How does a binder grip a surface that mixes greasy side chains, exposed backbone and positive charge? That is the problem posed by this site on molybdenum cofactor biosynthesis protein MoaD, from a hydrocarbon metagenome. The binder is a nanobody, numbered sequentially along its chain. All structures here are computed predictions, and the outcomes are calculated from their interfaces rather than measured.

Target: MKVNLRFFARFRELIGTEVEVDAEDGATVADAIRQACAGSPEGRAAIFSDSGTFQEHVILMLNGKRLDAGIAADTKVADGDLIAVFPPVAGG

Starting nanobody: QVQLQESGGGLVQAGGSLRLSCAASGNIGGDIIYGWYRQAPGKEREFVAGIFGGNTTYADSVKGRFTISRDNAKNTVYLQMNSLKPEDTAVYYCAALDIDDEKEYWGQGTQVTVSS

Computed backbone of the complex, before any changes:
């Protein structure tokens, strides 16, 4: 499956503007984002905590619709999906 | 489609205060994440503060000293900077991340210089 990811602001600087990943069947939105960070340890640390969950208030869009980061690990991707990842802006 | 103009920078003594303004114009609709970033000479640009949907976030280095706010009627975002330190010296940039258009917009920057 081909999944396209777009990263904004600091995430773009750390990872790149657009990344295409070849996701396996059953891969989730979280899996695709993690795969896109494979070449950027700093980018991975900016998006994910040490435990592997998203850092607080990371904003995700799936095909133009807001996706709660709390369910991204349970949301499967499809071929041609577009994921947008925005840096956190809310207080903890 | 969004234009940002920063103002309010300048020279201030340590311990002083400044208020930065970011006036947003153009096609301002939808869900916009506003933020302030800063870049000191020879350093990478760093996040300072952000605001979205009434929620705010701050870098650890500015918590308790800086406050971000928004005046929706004026389409203006503010950064109130108190207890300024020489380490706060930088060019401060306003940013708007348009979630629906998936675009980011940046102002030209305003210089803040804190003398000891």
């Amino acid at each position: 499956m081909k999944v396209n990811l777009r990263f904004f602001a600091r995430f773009r600087e750390l990872i790149g503007t657009e990344v295409e990943v070849d996701a396996e069947d059953g891969a989730t939105v979280a899996d695709a984002i993690r795969q896109a960070c494979a070449g950027s340890p700093e980018g991975r640390a900016a998006i994910f905590s040490d435990s592997g969950t998203f850092q607080e208030h990371v904003i995700l869009m799936l095909n133009g619709k807001r996706l709660d980061a709390g369910i991204a690990a349970d949301t499967k991707v499809a071929d041609g999906d577009l994921i947008a990842v925005f840096p956190p802006v809310a207080g903890g | 489609q969004v234009q940002l103009q920063e103002s309010g920078g300048g020279l201030v003594q340590a311990g002083g205060s400044l208020r930065l303004s970011c006036a947003a114009s153009g096609n301002i609709g939808g869900d916009i994440i506003y933020g302030w970033y800063r870049q000191a000479p020879g350093k990478e640009r760093e996040f300072v503060a952000g605001i979205f949907g009434g929620n705010t976030t701050y870098a650890d280095s500015v918590k308790g000293r800086f406050t971000i706010s928004r005046d929706n009627a004026k389409n203006t975002v503010y950064l109130q900077m108190n207890s300024l330190k020489p380490e706060d010296t930088a060019v401060y940039y306003c940013a708007a991340l348009d979630i629906d258009d998936e675009k980011e917009y940046w102002g030209q920057g305003t210089q803040v210089t804190v003398s000891s």

The target offers a hydrophobic strand surface (F8, I59, M61, L82, A84, F86), a tail running from P87 through V89 to G91, and the arginines R6, R10, R12 and R66. Every substitution is in the nanobody, and each variant is built on and compared with the working design, the best so far.

Q: What does F52M do in CDR2?

A: The variant ranks better and becomes the working design. Methionine touches target I59 and V89 just as phenylalanine did, so the gain may lie elsewhere. Binder D31 forms a salt bridge with target R66 and binder E104 settles against target R12, although binder T57 loses its packing with target A90.

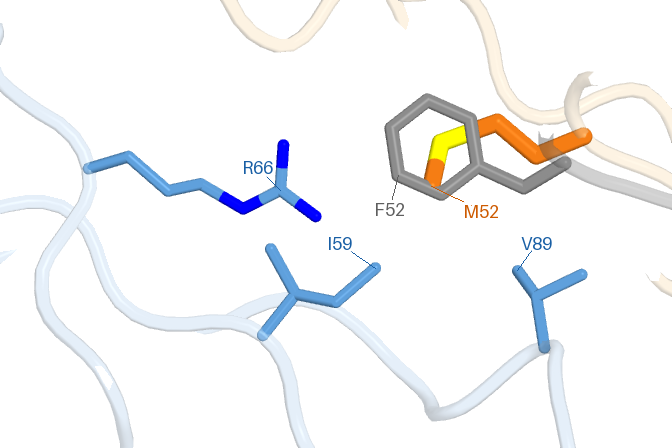
F52M near target I59, R66 and V89, with the old side chain gray, the new one orange and the target's residues blue. Dashes in these pictures mark polar contacts in a single prediction; a bond that most other predictions lack is treated as absent in the text.

Q: How do D31E, N55D and L97G fare together?

A: They rank far worse, with no reliable binding pose. Previously D31 paired with target R66, N55 touched target A90, and L97 in CDR3 lay against target A9, F86 and P87. Stripping away that leucine side chain is a plausible cause, but the three changes cannot be separated.

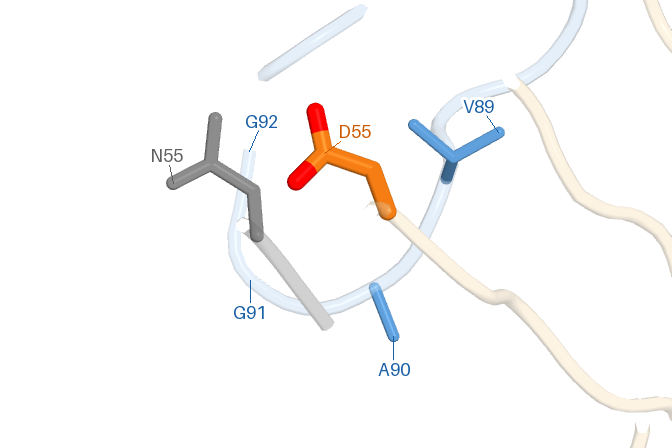
N55D beside target V89, A90, G91 and G92.

Q: What happens with D100F in CDR3?

A: The design ranks far worse, and its placement becomes uncertain. D100 had no consistent contact with the target, so lost contacts do not explain this. An aromatic ring in place of a small acid may disturb the loop.

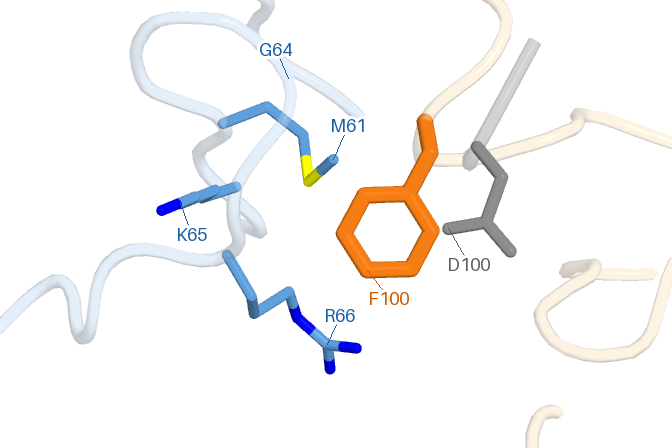
D100F overlaid on the working design's pose, near target M61, K65 and R66.

Q: What comes of T57H, L97I and K103A?

A: This combination ranks worse and yields no dependable pose. T57 had hydrogen bonded to the backbone of target V89 and A90, L97 sat on the hydrophobic surface, and K103 only grazed target F8. Histidine's bulk or isoleucine's branching close to the backbone could spoil the fit, though neither is tested alone.

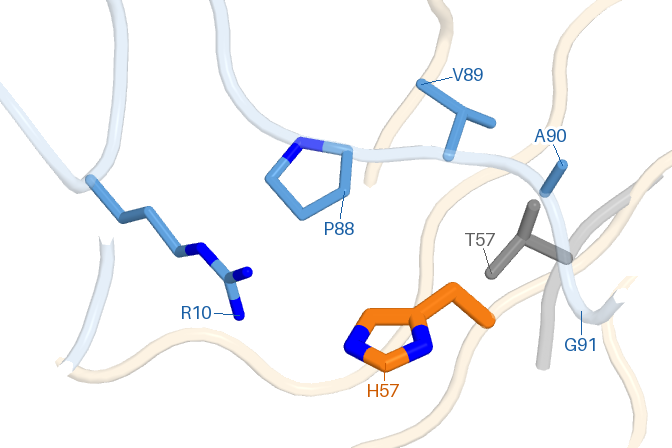
T57H near target P88, V89, A90 and G91.

Q: What is the effect of I33F in CDR1?

A: It ranks far worse, and the complex is no longer predicted with confidence. I33 rested on target F86 and V89. Phenylalanine is just as suited to greasy neighbours, which suggests that size and shape matter here too.

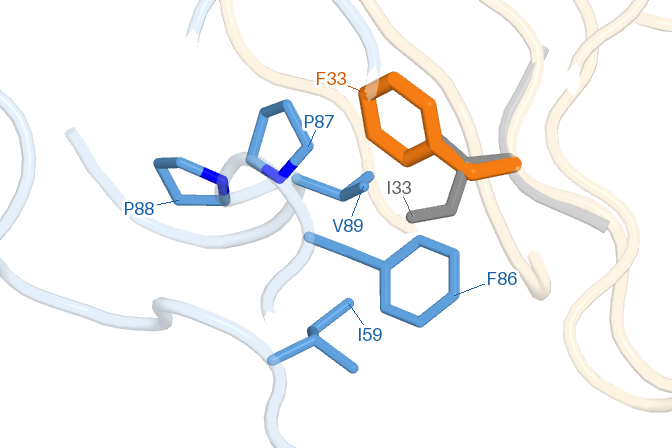
I33F overlaid on the working design's pose, near target I59, F86 and V89.

Q: How does E102L fare in CDR3?

A: The variant ranks far worse, without a credible pose. E102 formed a salt bridge with target R6 while lying against target F8, A84 and F86. Leucine cannot pair with arginine, and in this background nothing appears to make up the loss.

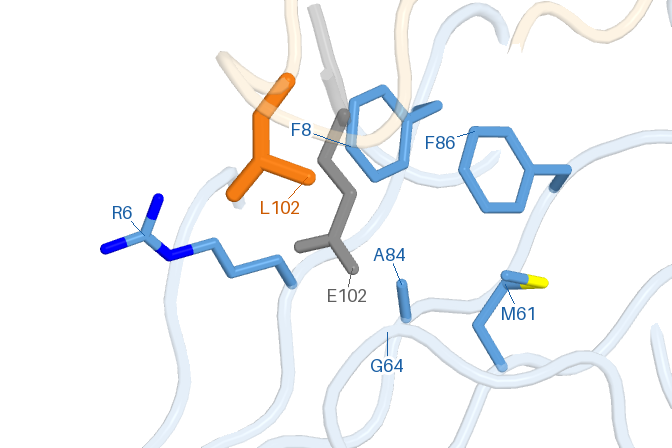
E102L among target R6, F8, A84 and F86.

Q: What follows from M52F, G53D and T57G, all in CDR2?

A: The trio ranks better and is carried forward. The restored F52 touches target I59 and V89, D53 makes no lasting contact, and G57 gives up threonine's hydrogen bonds to the target's tail. Binder D31, I33 and N55 also lose contacts with target R66, V89 and A90, respectively. The contacts do not account for the gain, and no single substitution can claim it.

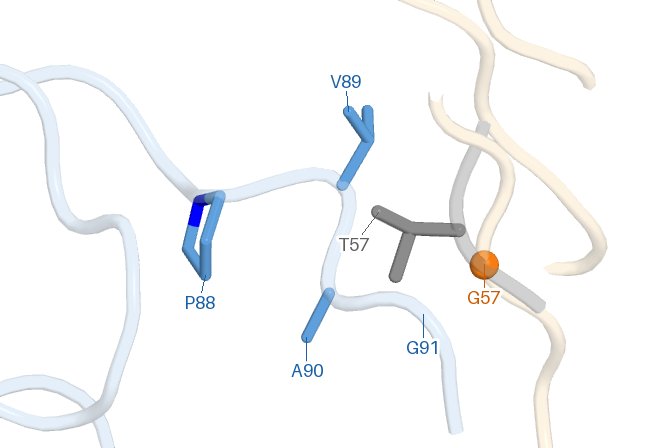
T57G beside target P88, V89, A90 and G91.

Q: What does E104L do in CDR3?

A: The ranking is far worse, and no trustworthy pose emerges. E104 touched target F8 and R12, hydrogen bonded to the backbone of target A9 and formed a salt bridge with that same R12. A leucine side chain can supply neither polar interaction, which probably explains the drop.

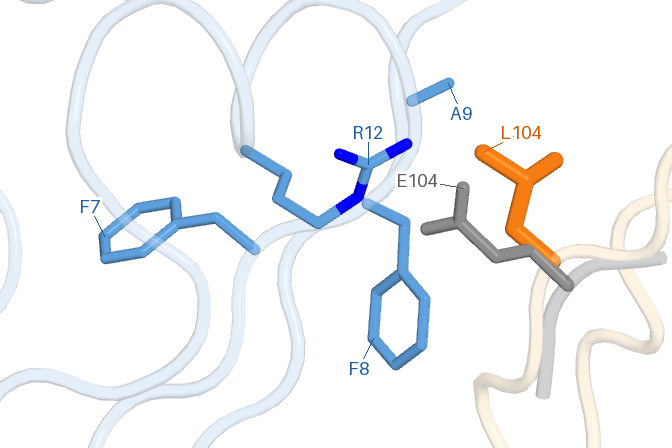
E104L overlaid on the working design's pose, near target F8, A9 and R12.

Q: What about N55K in CDR2?

A: It ranks about the same, so N55 stays. Asparagine brushed target V89, whereas lysine leans on target A90. Trading one light contact with the tail for another seems to matter little.

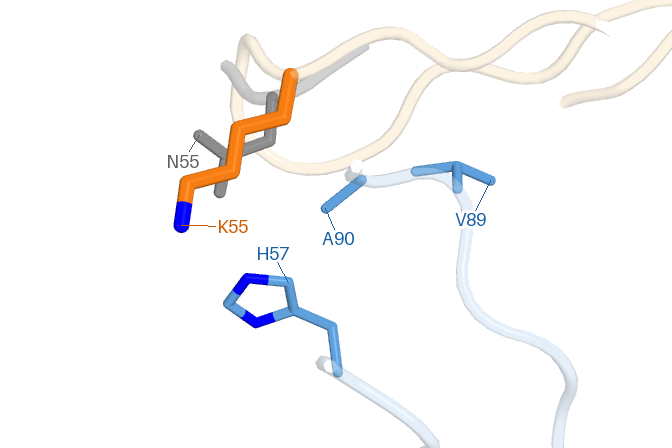
N55K near target H57, V89 and A90.

Q: How do G50N, E102L and K103A perform together?

A: They rank better, giving a new working design. In CDR2, where glycine hardly reached the target, N50 hydrogen bonds to the backbone of target P88 and packs against V89. L102 exchanges the salt bridge with target R6 for a backbone hydrogen bond to it, and contacts target F8, L82 and F86. A103, like the lysine, only skims target F8.

Elsewhere, binder framework residue E44 pairs with target R10, binder T56 makes a backbone hydrogen bond with target A90, and binder N55 meets target G91. Binder I99 and E104 lose touch with target I59 and F8, respectively. Since E102L alone ranked far worse earlier, its effect appears to depend on the surrounding sequence.

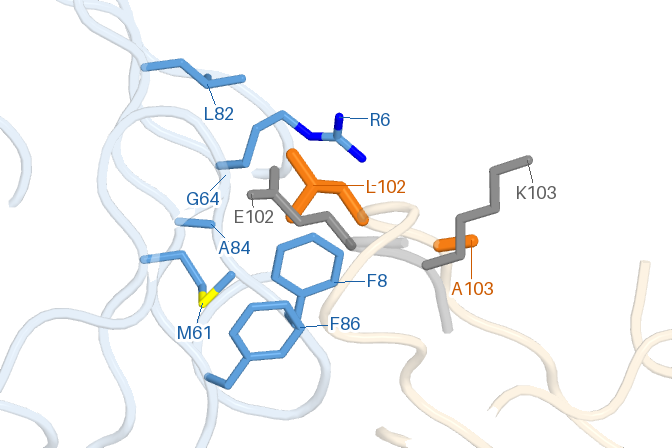
E102L and K103A near target R6, F8, L82 and F86.

Q: What is the result of E104F?

A: The design ranks far worse and has no convincing pose. The ring could in principle stack on target R12, but it cannot replace glutamate's salt bridge there or its hydrogen bond to the backbone of target A9. As with leucine, the missing carboxylate is the likely cause.

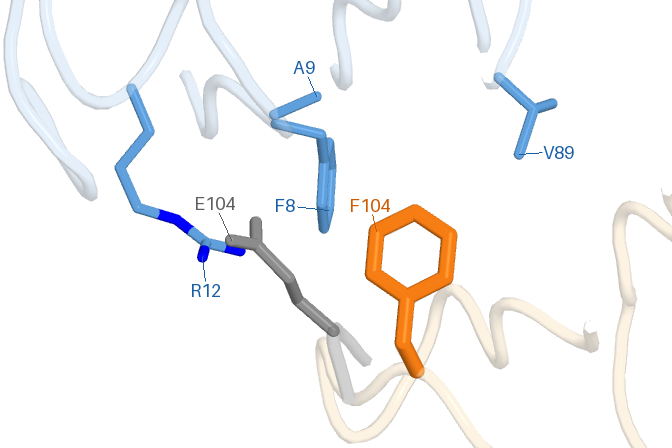
E104F near target F8, A9 and R12.

Q: What happens when L102E restores the original glutamate?

A: The reversal ranks far worse. E102 keeps the backbone hydrogen bond to target R6 and touches target F8 and A84, but it loses L82 and F86 and does not recover the salt bridge. Binder I99 regains target I59, while the recent contacts of binder E44, N55 and T56 disappear. This isolates leucine's value in the present background, perhaps through a slightly different seating on the target.

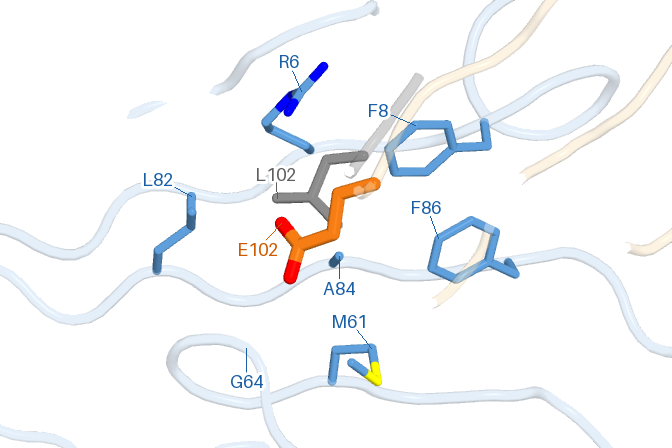
L102E among target R6, F8, L82, A84 and F86.

Q: How does G57Y fare?

A: It ranks far worse. Glycine scarcely met target V89 and A90, while tyrosine presses against both and against target P88. Binder N55 and W106 also pick up contacts with target A90 and A9, respectively. These additions do not explain the fall, though a large ring may force the tail into a less favorable arrangement.

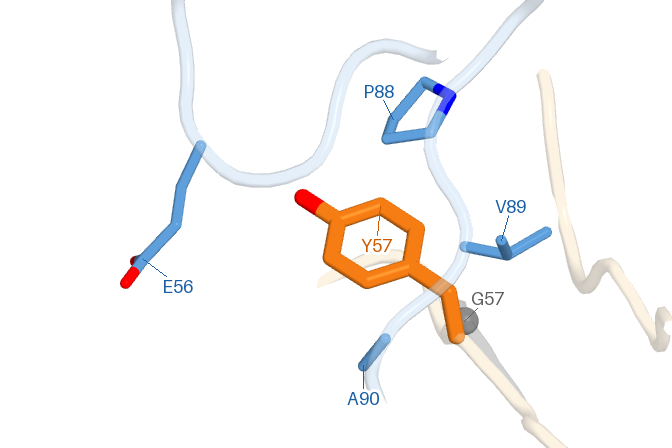
G57Y near target E56, P88, V89 and A90.

Q: What do N50Q, I51L and L102K do together?

A: The set ranks far worse, leaving the pose unresolved. N50 had bonded to the backbone of target P88, I51 was marginal to the interface, and L102 covered target F8, L82 and F86. Glutamine may overreach the hydrogen bond, and lysine brings positive charge toward target R6, but the blame cannot be assigned.

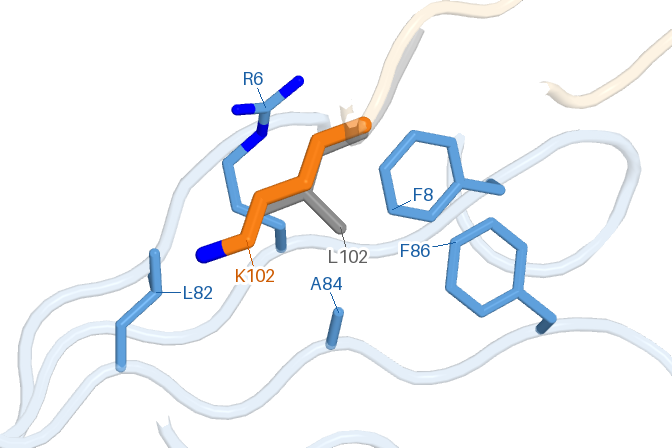
L102K overlaid on the working design's pose, near target R6, F8, L82 and F86.

Q: What comes of I51F, D100E and L102P?

A: This variant ranks far worse, with no reliable placement. I51 and D100 only grazed target V89 and M61, respectively. Proline lacks a backbone NH and could disrupt the hydrogen bond from position 102 to target R6, though the other substitutions may contribute.

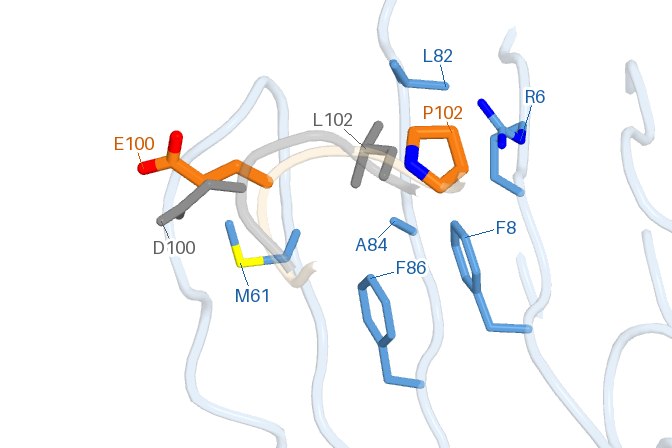
L102P and D100E overlaid on the working design's pose, near target R6, F8, M61 and F86.

Q: What is the effect of I33E?

A: The result ranks far worse, and the prediction finds no secure pose. I33 lay against target F86, where a carboxylate would probably be buried without a partner. Taken with I33F, this suggests a need for a nonpolar side chain of moderate size.

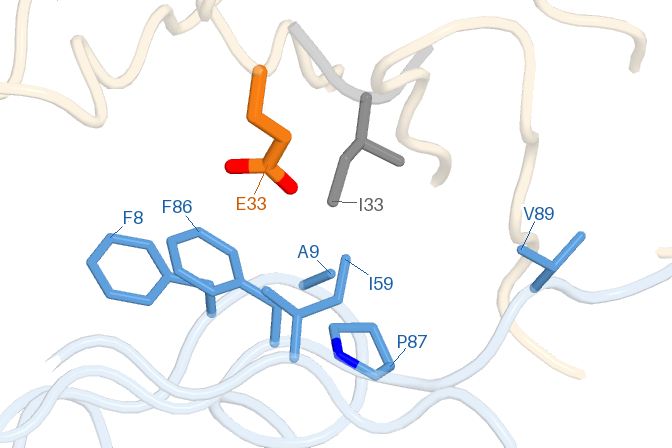
I33E near target I59, F86, P87 and V89.

Q: How does I99M fare in CDR3?

A: It ranks better and joins the working design. Isoleucine touched target M61 and F86, and methionine keeps both while also reaching target I59. Its longer, flexible chain seems to span this hydrophobic patch more fully.

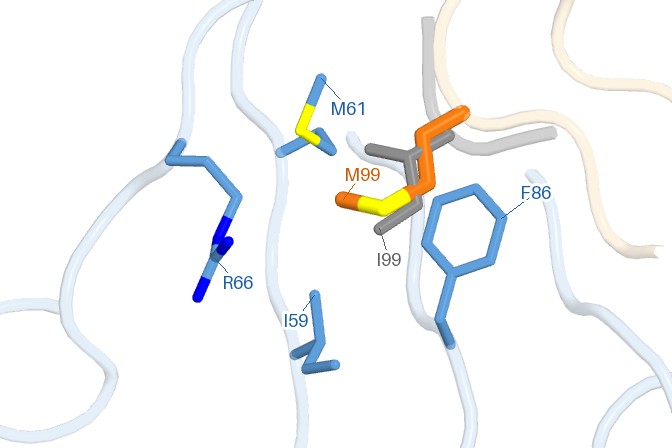
I99M among target I59, M61, R66 and F86.

Q: What follows from I28L, G30S and N55K?

A: The ranking is essentially unchanged, and none is kept. Positions 28 and 30 in CDR1 make no steady contact with the target before or after. K55 touches target G91 where asparagine brushed V89, so the position again looks peripheral.

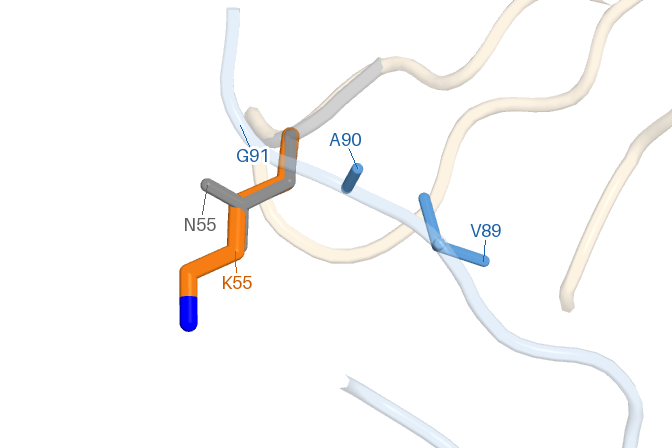
N55K beside target V89, A90 and G91.

Q: What does M99V do?

A: Valine ranks far worse. It still touches target M61 and F86 but loses I59, and a new contact between binder Y37 and target A9 does not compensate. Isoleucine also missed target I59 in this background, so the order of methionine, isoleucine and valine suggests that both reach and filled volume count.

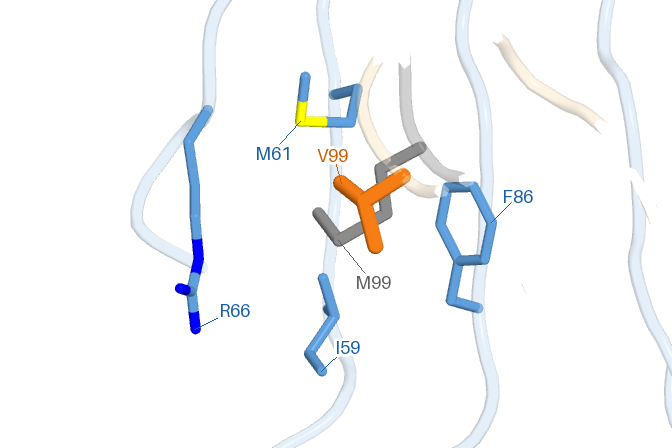
M99V among target I59, M61, R66 and F86.

The best design overall carries G50N, G53D, T57G, I99M, E102L and K103A. It ranks far better than the start, and its interface is predicted with confidence.

Final nanobody: QVQLQESGGGLVQAGGSLRLSCAASGNIGGDIIYGWYRQAPGKEREFVANIFDGNTGYADSVKGRFTISRDNAKNTVYLQMNSLKPEDTAVYYCAALDMDDLAEYWGQGTQVTVSS

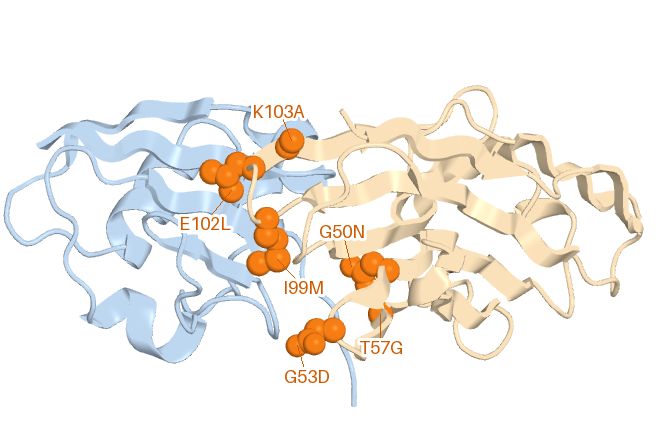
The whole final complex, with the target pale blue, the binder pale orange and the side chains that differ from the start as orange spheres.

The predictions favor a hydrophobic core centred on target F86, built from binder I33, L97, M99 and L102, with binder F52 covering target I59 and V89. Position 33 does best with a moderate aliphatic side chain, and 99 with one long enough to bridge target I59, M61 and F86. Leucine at 102 is favored in the final background, where N50 and A103 accompany it.

Around that core, the models favor polar anchors: binder E104 for target R12 and the A9 backbone, binder N50 for the target P88 backbone, and binder E44 for target R10. They disfavor nonpolar replacements at 104, an acid at 33, a short side chain at 99, and aromatic rings at 33, 57 or 100, even where a ring adds contacts.